# Editing a nanobody against a DUF721 protein

The target is a DUF721 domain-containing protein from Thermotogaceae, and the sequence used may be just one domain of it. Its site is mostly helical, with phenylalanine and leucine side chains lying among lysines and glutamates.

Target sequence: MKKINEIFDMLSFKDPLFKELKLRSFFQYELSSFLGEALARHCKFLQFKEGVLYLECDDPIWLTEANFMKRKIKDKINELFHQQMVKDIVLRRCKL

The binder is a nanobody of 123 residues, with three variable loops called CDR1, CDR2 and CDR3.

Starting design: QVQLVESGGGLVQAGGSLRLSCAASGSIPSVLMKGWYRQAPGKERELVAAIFSGGVTMYADSVKGRFTISRDNAKNTVYLQMNSLKPEDTAVYYCNFIDLELFLRDSDKAAYWGKGTPVTVSS

Modelled complex:
Amino acid sequence: MKKINEIFDMLSFKDPLFKELKLRSFFQYELSSFLGEALARHCKFLQFKEGVLYLECDDPIWLTEANFMKRKIKDKINELFHQQMVKDIVLRRCKL
Amino acid sequence: QVQLVESGGGLVQAGGSLRLSCAASGSIPSVLMKGWYRQAPGKERELVAAIFSGGVTMYADSVKGRFTISRDNAKNTVYLQMNSLKPEDTAVYYCNFIDLELFLRDSDKAAYWGKGTPVTVSS
């Protein structure tokens, strides 16, 4: 039985700096797929550093929704890369 | 029922170029990723290139700078432009689509595979 994770076995991030830069690009443009349309309109990629994915949400209601979903989001990202690339997701409220 | 159909393979001299195409014969409501894999005789299948729904591309180190993945989302089609081909590029090339919703639900049916198109690069 073929598993989805075999598809990404060849994605290699041997250089730590290149790995982090490539992952920032990935999150900048692809994170919305993992958030879903509604959440992605209100929560945006902010930063990825040292395994921590930072999101910025524009409303306390959406901050709460993102916090509820963040474990699932983390697990699906890590499944895609067949590695523990994301260690934690930190949520911040957008400043006015 | 969705089927993926590859085309554009064949025999080419080293240093030459080929363009592979892969089209879906049905509707896939949302696609997370489209990719090209290859399998040489006696070797395991390996990722060659991928393009994600947001436009991010990723390449195997062995093809970076020589191969370019692109897509036409309106036609559910993915392409692989292969330049500066080497005998080491000889393989059967497979396209792959990943359904976003099925992937997020842990379905083992999230991945669609083509039957492959052979590419032979001669010296």
């Amino acid at each position: 039985m073929k598993k989805i994770n075999e598809i990404f076995d060849m994605l290699s991030f041997k250089d730590p700096l290149f790995k982090e830069l490539k992952l920032r690009s990935f999150f900048q443009y692809e994170l919305s797929s993992f958030l879903g349309e509604a959440l992605a309109r209100h929560c945006k990629f902010l930063q990825f550093k040292e395994g921590v994915l930072y999101l910025e949400c524009d409303d306390p209601i959406w901050l709460t929704e993102a916090n509820f979903m963040k474990r699932k989001i983390k697990d699906k990202i890590n499944e895609l890369f067949h590695q523990q690339m994301v260690k934690d997701i930190v949520l911040r409220r957008c400043k006015l | 029922q969705v089927q993926l159909v590859e085309s554009g393979g064949g025999l080419v001299q080293a240093g030459g170029s080929l363009r592979l195409s892969c089209a879906a014969s049905g509707s896939i409501p949302s696609v997370l990723m489209k990719g090209w894999y290859r399998q040489a005789p006696g070797k395991e299948r390996e990722l060659v290139a991928a393009i994600f729904s947001g436009g991010v591309t990723m390449y195997a180190d062995s093809v970076k700078g020589r191969f370019t993945i692109s897509r036409d989302n309106a036609k559910n089609t993915v392409y692989l432009q292969m330049n500066s081909l080497k005998p080491e590029d000889t393989a059967v090339y497979y396209c792959n689509f990943i359904d976003l919703e099925l992937f997020l639900r842990d379905s083992d049916k999230a991945a669609y595979w083509g039957k492959g198109t052979p590419v032979t690069v001669s010296s």

Residues are numbered sequentially along each chain, without an antibody numbering scheme. All structures and outcomes here are computed, and nothing has been measured.

In the starting model, the binder's CDR2 lies along target Phe26, Tyr29 and Glu30, while CDR3 reaches target Lys76, Glu79 and Leu80. Each round edits the best design so far and is compared with it. Edits carry forward only if the variant ranks better.

## The loops on the helical face

Round 1 combines F52I in CDR2 with D106Q in CDR3, and the variant ranks far worse. Binder Phe52 normally rests against target Phe8, Phe26 and Glu30, and binder Asp106 forms a salt bridge with target Lys76. Isoleucine lacks the broad aromatic face, and glutamine lacks the charge. The variant cannot be placed reliably on the target, and either loss could be responsible.

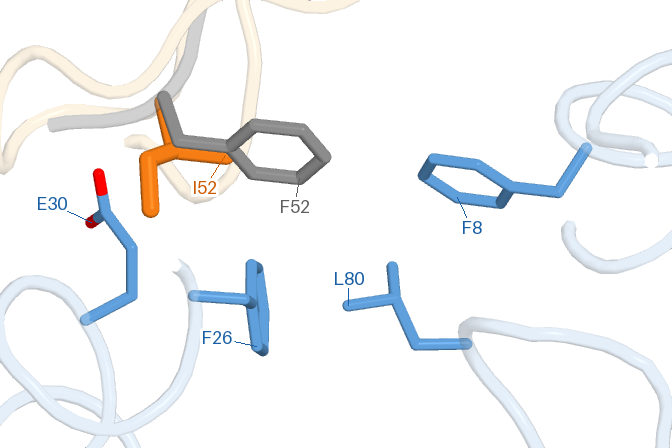
F52I is overlaid on the earlier pose near target Phe8, Phe26, Glu30 and Leu80, with the old side chain gray, the new one orange and target residues blue. Here and below, any dashes link polar atoms that lie close in one sampled model; some don't hold up in repeat predictions, and the text doesn't count them.

In round 2, L32I in CDR1 and D108P in CDR3 together rank worse. Binder Leu32 only grazes target Ser33, Phe34 and Leu80, whereas isoleucine settles against Glu30 and Leu80. Proline gives up Asp108's faint contact with target Met1. The binder also moves, gaining contacts with target Phe13, Phe81 and His82 while its Met33 and Tyr37 leave target Phe8 and Ile7. Closer packing at one position does not guarantee a better design.

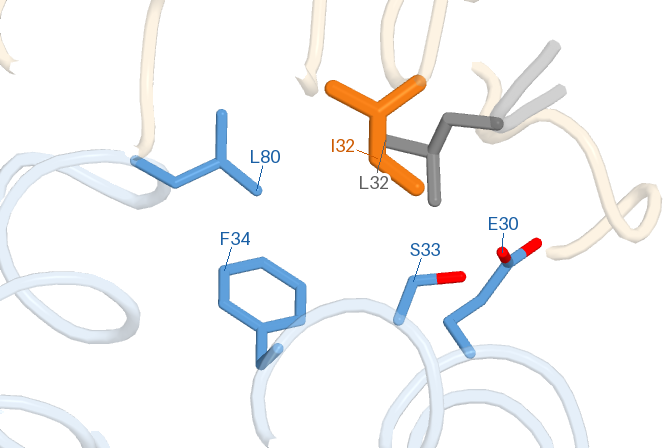
L32I is shown with target Glu30, Ser33, Phe34 and Leu80.

## The base of CDR2 and the flanks of CDR3

Round 3 makes A50I at the base of CDR2, which is predicted to be helpful. Alanine has no lasting target contact, and the larger isoleucine just reaches target Leu11. Elsewhere, binder Leu32 comes to rest on target Phe34, while binder Tyr37 loses its hydrogen bond to target Ile7 and binder Trp113 leaves target Lys2. So light a touch hardly explains the gain; isoleucine may instead support the neighbouring loops. This variant becomes the best design so far.

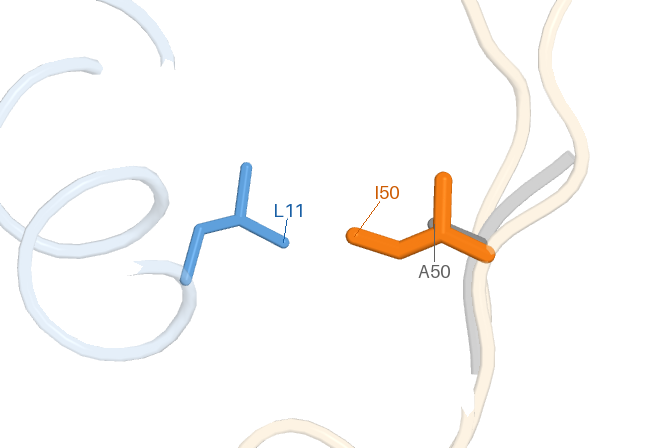
A50I is shown beside target Leu11.

Round 4 pairs the reversal I50A with D108P and ranks far worse. The binder's light contacts with target Leu11 and Met1 both disappear, although its Leu47 and Met58 gain contacts with target Ile7 and Phe8. Removing Ile50 presumably gives back the previous gain, but this pair alone cannot reveal the proline's share.

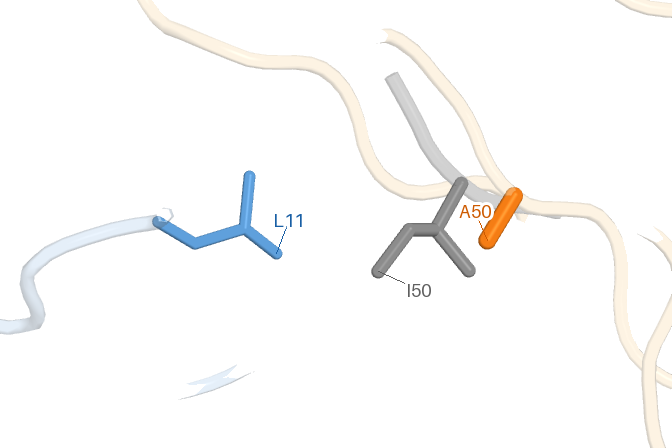
I50A is shown beside target Leu11.

D108P alone, in round 5, is predicted to be harmful. Besides the faint contact with target Met1, the binder loses the packing of Met33 against target Phe8 and of Trp113 against target Ile7. Proline restricts the backbone, so it may reshape CDR3 and disturb contacts some distance away. The larger drop in round 4 is consistent with both of those edits carrying a cost.

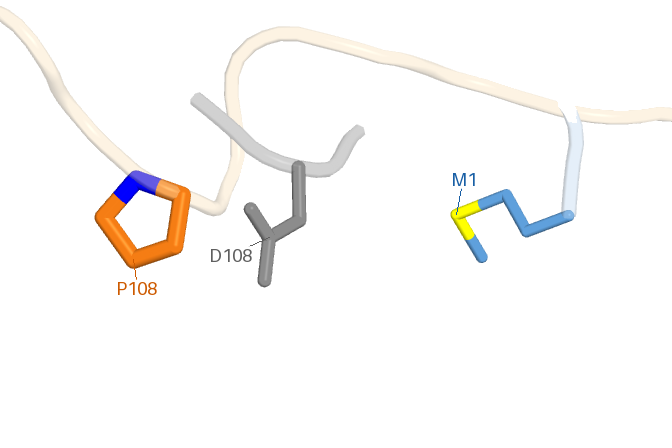
D108P is shown near target Met1.

Round 6 tries E101D in CDR3, which is predicted to be harmless but brings no gain. Neither side chain holds a contact with the target, and the edit keeps the negative charge while removing a single methylene group. The best design so far retains Glu101.

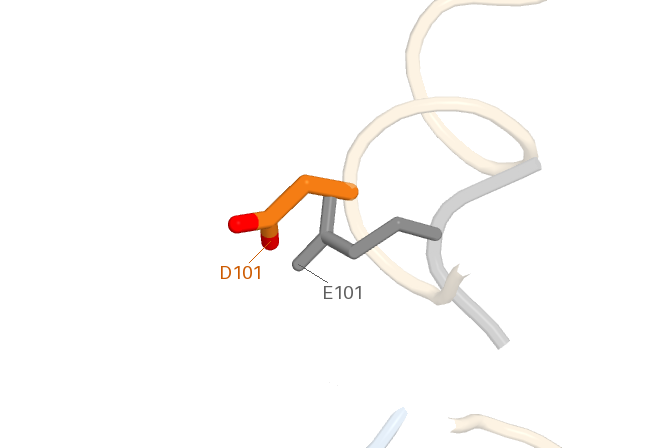
E101D is shown with no target residue close enough to draw.

## The middle of CDR3

Round 7 introduces F103R and L104V, and the result ranks far worse. Binder Phe103 sits among target Ile4, Lys76, Glu79 and Leu80, and its backbone hydrogen-bonds to Lys76. Binder Leu104 merely skims target Ser33, Lys72 and Lys76. No dependable pose emerges for the variant. Placing a positive arginine against leucine and beside lysine is a plausible cause, though the valine may contribute.

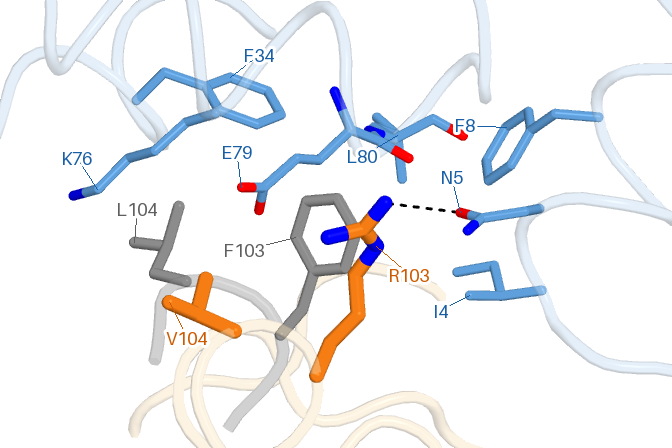
F103R and L104V are shown with target residues including Ile4, Phe34, Lys76, Glu79 and Leu80.

F103L with A111V, in round 8, also ranks far worse. Binder Ala111, later in CDR3, has no regular target contact to lose. Leucine keeps position 103 hydrophobic but is smaller than phenylalanine and is not flat, and the complex again cannot be modelled with confidence. Hydrophobicity alone may be insufficient here, although the valine's effect is not separated.

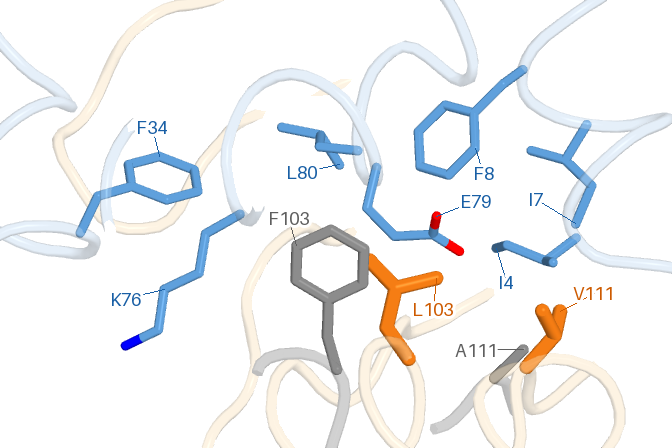
F103L and A111V are shown with target residues including Ile4, Phe8, Phe34, Lys76 and Leu80.

Round 9 joins S53Q in CDR2 to F103H, a pair predicted to be very harmful. Binder Ser53 lightly touches target Glu30 and Ser33, and glutamine would need more room there. Histidine keeps a ring at position 103, but a smaller and more polar one that may suit target Leu80 poorly. With the binder's placement uncertain, neither explanation can be singled out.

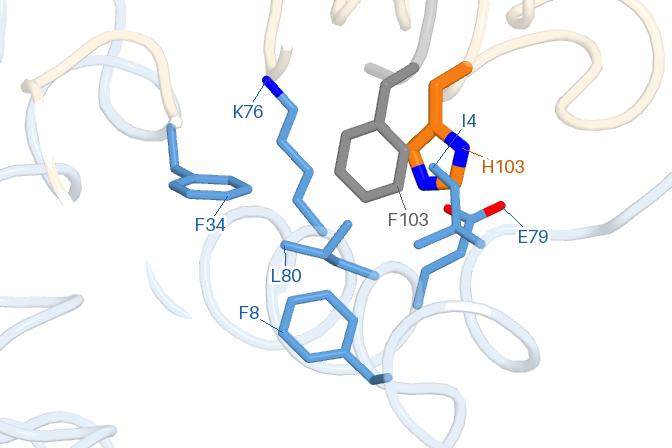
F103H is shown with target residues including Phe34, Lys76, Glu79 and Leu80.

In round 10, the single edit L100F ranks far worse. Binder Leu100, in CDR3, lies against target Ser33, and with phenylalanine there the model finds no convincing arrangement. The rigid ring may be too bulky for a space that leucine fits.

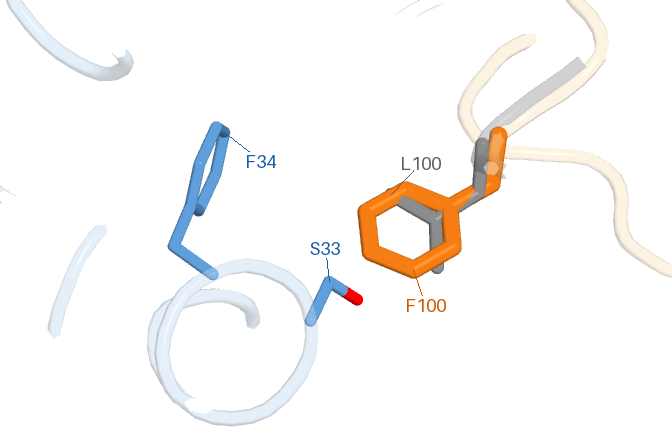
L100F is shown beside target Ser33 and Phe34.

## Around the target's Glu30 and Leu80

Round 11 applies L32F in CDR1 and S53I in CDR2, which rank far worse. Phenylalanine keeps Leu32's contact with target Phe34 and adds one with Leu80. Isoleucine, like the serine it replaces, only brushes target Glu30 and Ser33. These contacts do not explain the drop. Crowding at binder position 32 and loss of the hydroxyl at position 53 are both possibilities.

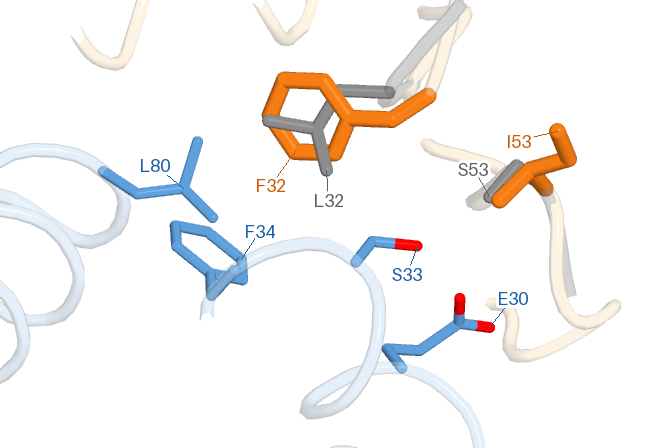
L32F and S53I are shown with target Glu30, Ser33, Phe34 and Leu80, with the old binder overlaid on the new pose.

F52Y, the only edit in round 12, is predicted to do great harm. In the best design so far, binder Phe52 nestles against target Phe26, Glu30 and Leu80. Tyrosine adds just a hydroxyl, yet the binder no longer has a well-defined position. A snug, largely nonpolar pocket would explain this, and would also fit the result with isoleucine in round 1.

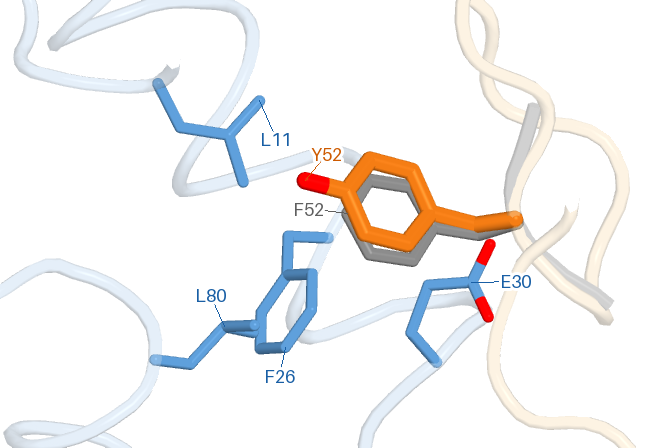
F52Y is shown among target Leu11, Phe26, Glu30 and Leu80.

Round 13 combines I50A with D106N and ranks worse. Binder Asn106 hydrogen-bonds to target Lys76 in place of the salt bridge, and it removes a negative charge that lay close to target Glu79. Alanine loses the touch on target Leu11, and binder Phe52 parts from target Leu80. Since undoing A50I could account for the decline, the value of the salt bridge remains open.

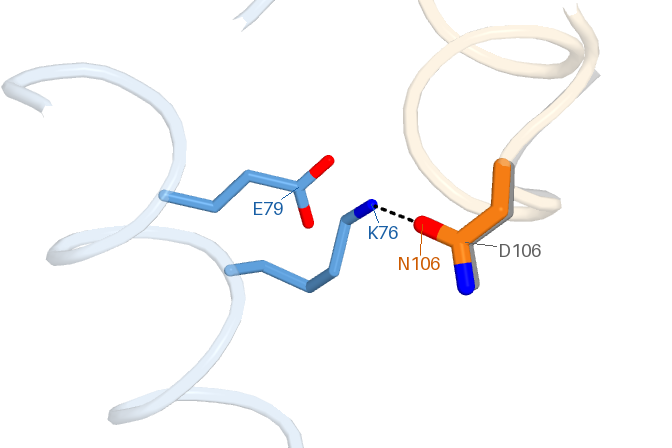
D106N is shown with target Lys76 and Glu79.

With F103S alone, round 14 ranks far worse. Serine is too small to replace the ring's contacts with target Ile4, Lys76, Glu79 and Leu80, and no trustworthy pose remains. This isolates binder position 103 and suggests that losing its phenylalanine could be enough to explain rounds 7 to 9.

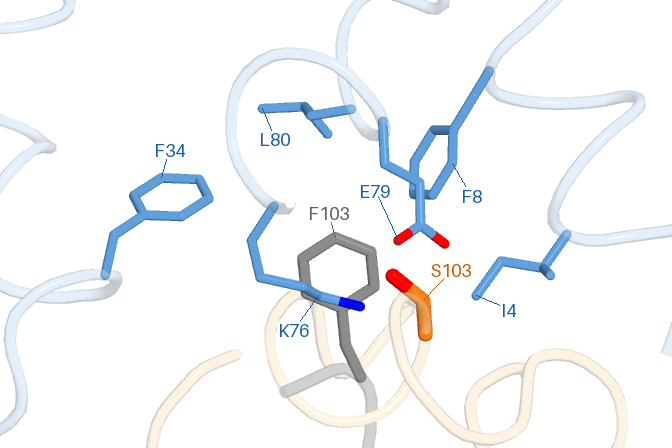
F103S is overlaid on the earlier pose near target residues including Ile4, Lys76, Glu79 and Leu80.

## The end of CDR3 and the CDR2 turn

Round 15 makes K109R and A111H, and the variant ranks better. Neither CDR3 position has a sustained target contact before or after. The binder does resettle, bringing its Leu32 against target Leu80 and drawing its Ile98 away from target Ile4. The benefit may come indirectly through the loop's shape, and it cannot be assigned to either edit. Both join Ile50 in the best design so far.

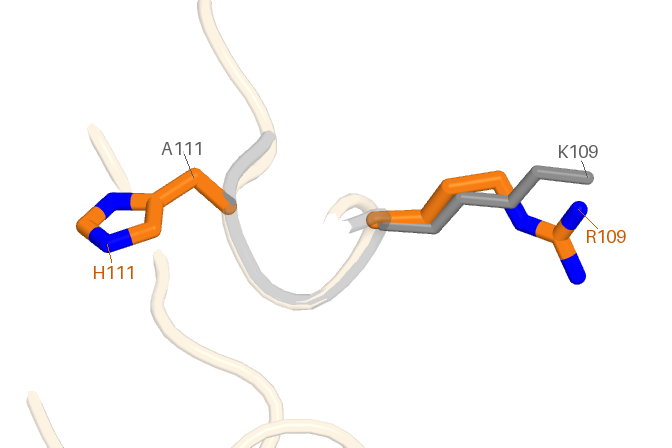
K109R and A111H are shown with the old binder overlaid on the new pose and no target residue close enough to draw.

In round 16, G54P ranks far worse. The backbone of binder Gly54, in the CDR2 turn, hydrogen-bonds to target Glu30. Proline has no amide hydrogen to donate and allows far fewer backbone angles. Either property could explain why the variant has no reliable placement.

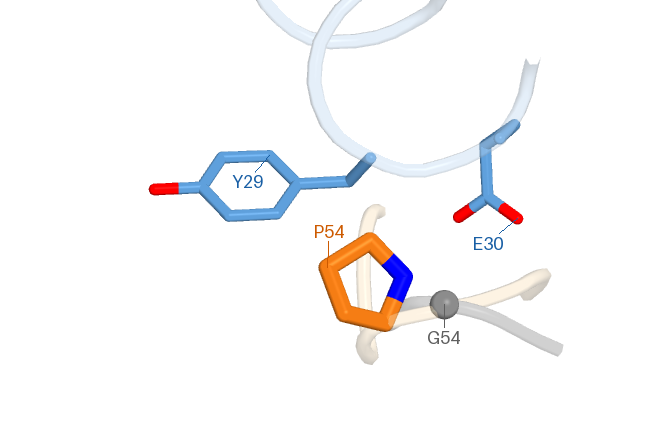
G54P is overlaid on the earlier pose beside target Tyr29 and Glu30.

Round 17 brings together F103L and D106I, which are predicted to be strongly harmful. Binder Phe103 and Asp106 both engage target Lys76, the first through packing and a backbone hydrogen bond, the second through charge. The edits remove the ring and the charge at once, leaving the pose unresolved. This agrees with the other replacements of Phe103 but says little about position 106 alone.

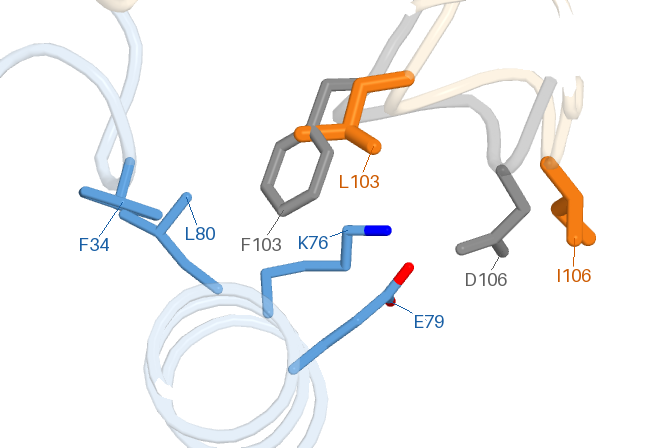
F103L and D106I are overlaid on the earlier pose near target Phe34, Lys76, Glu79 and Leu80.

I50A and G54R, in round 18, rank worse. Binder Arg54 keeps the backbone hydrogen bond to target Glu30, lies against target Tyr29 and Glu30, and hydrogen-bonds to target Ser32. As the binder shifts, its Ser53 also bonds to Glu30. Position 54 can therefore hold a large side chain in the model. The added contacts do not explain the decline, which may stem from losing Ile50, even though that residue has no steady target contact by this stage.

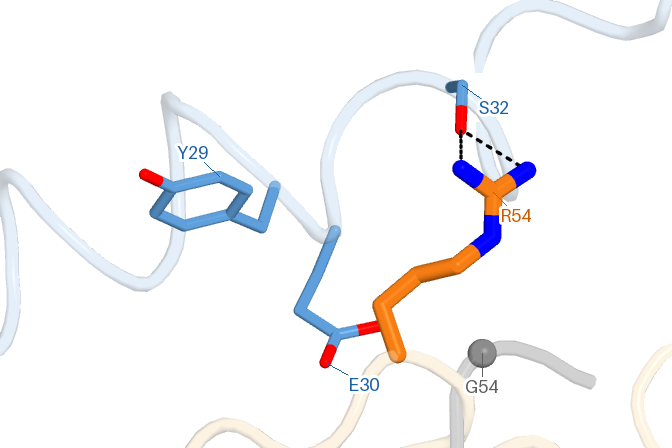
G54R is shown with target Tyr29, Glu30 and Ser32.

## What this target wants

The best design overall comes from round 15 and carries A50I, K109R and A111H. It ranks far better than the start, with moderate confidence in its predicted interface.

Final design: QVQLVESGGGLVQAGGSLRLSCAASGSIPSVLMKGWYRQAPGKERELVAIIFSGGVTMYADSVKGRFTISRDNAKNTVYLQMNSLKPEDTAVYYCNFIDLELFLRDSDRAHYWGKGTPVTVSS

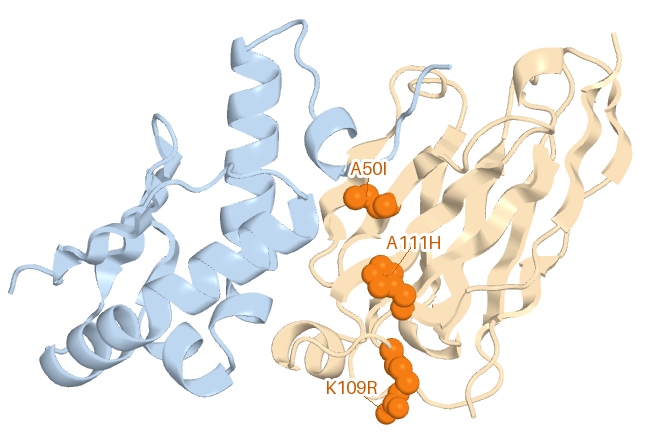
The whole final complex is shown with the target pale blue, the binder pale orange and the side chains that differ from the start as orange spheres.

The predictions favor phenylalanine at two binder positions. Phe52 meets target Phe26, Glu30 and Leu80, while Phe103 meets target Lys76, Glu79 and Leu80. Every variant that replaces either ranks far worse.

They also favor an intact CDR2 turn. The backbones of binder Gly54, Gly55 and Val56 hydrogen-bond to target Glu30, the backbone of binder Thr57 bonds to target Lys22, and binder Ser53 bonds to target Ser33. Binder Val56 and Met58 provide nonpolar cover around target Phe26.

At the edges, the predictions support keeping leucine at binder positions 32 and 100, and Asp106 opposite target Lys76, though only Leu100 is tested alone. Away from direct contact, they favor isoleucine over alanine at position 50, and Arg109 with His111 as a pair. The changes to avoid are proline at binder positions 54 and 108, phenylalanine at position 100, and any of the tested substitutes for Phe52 and Phe103.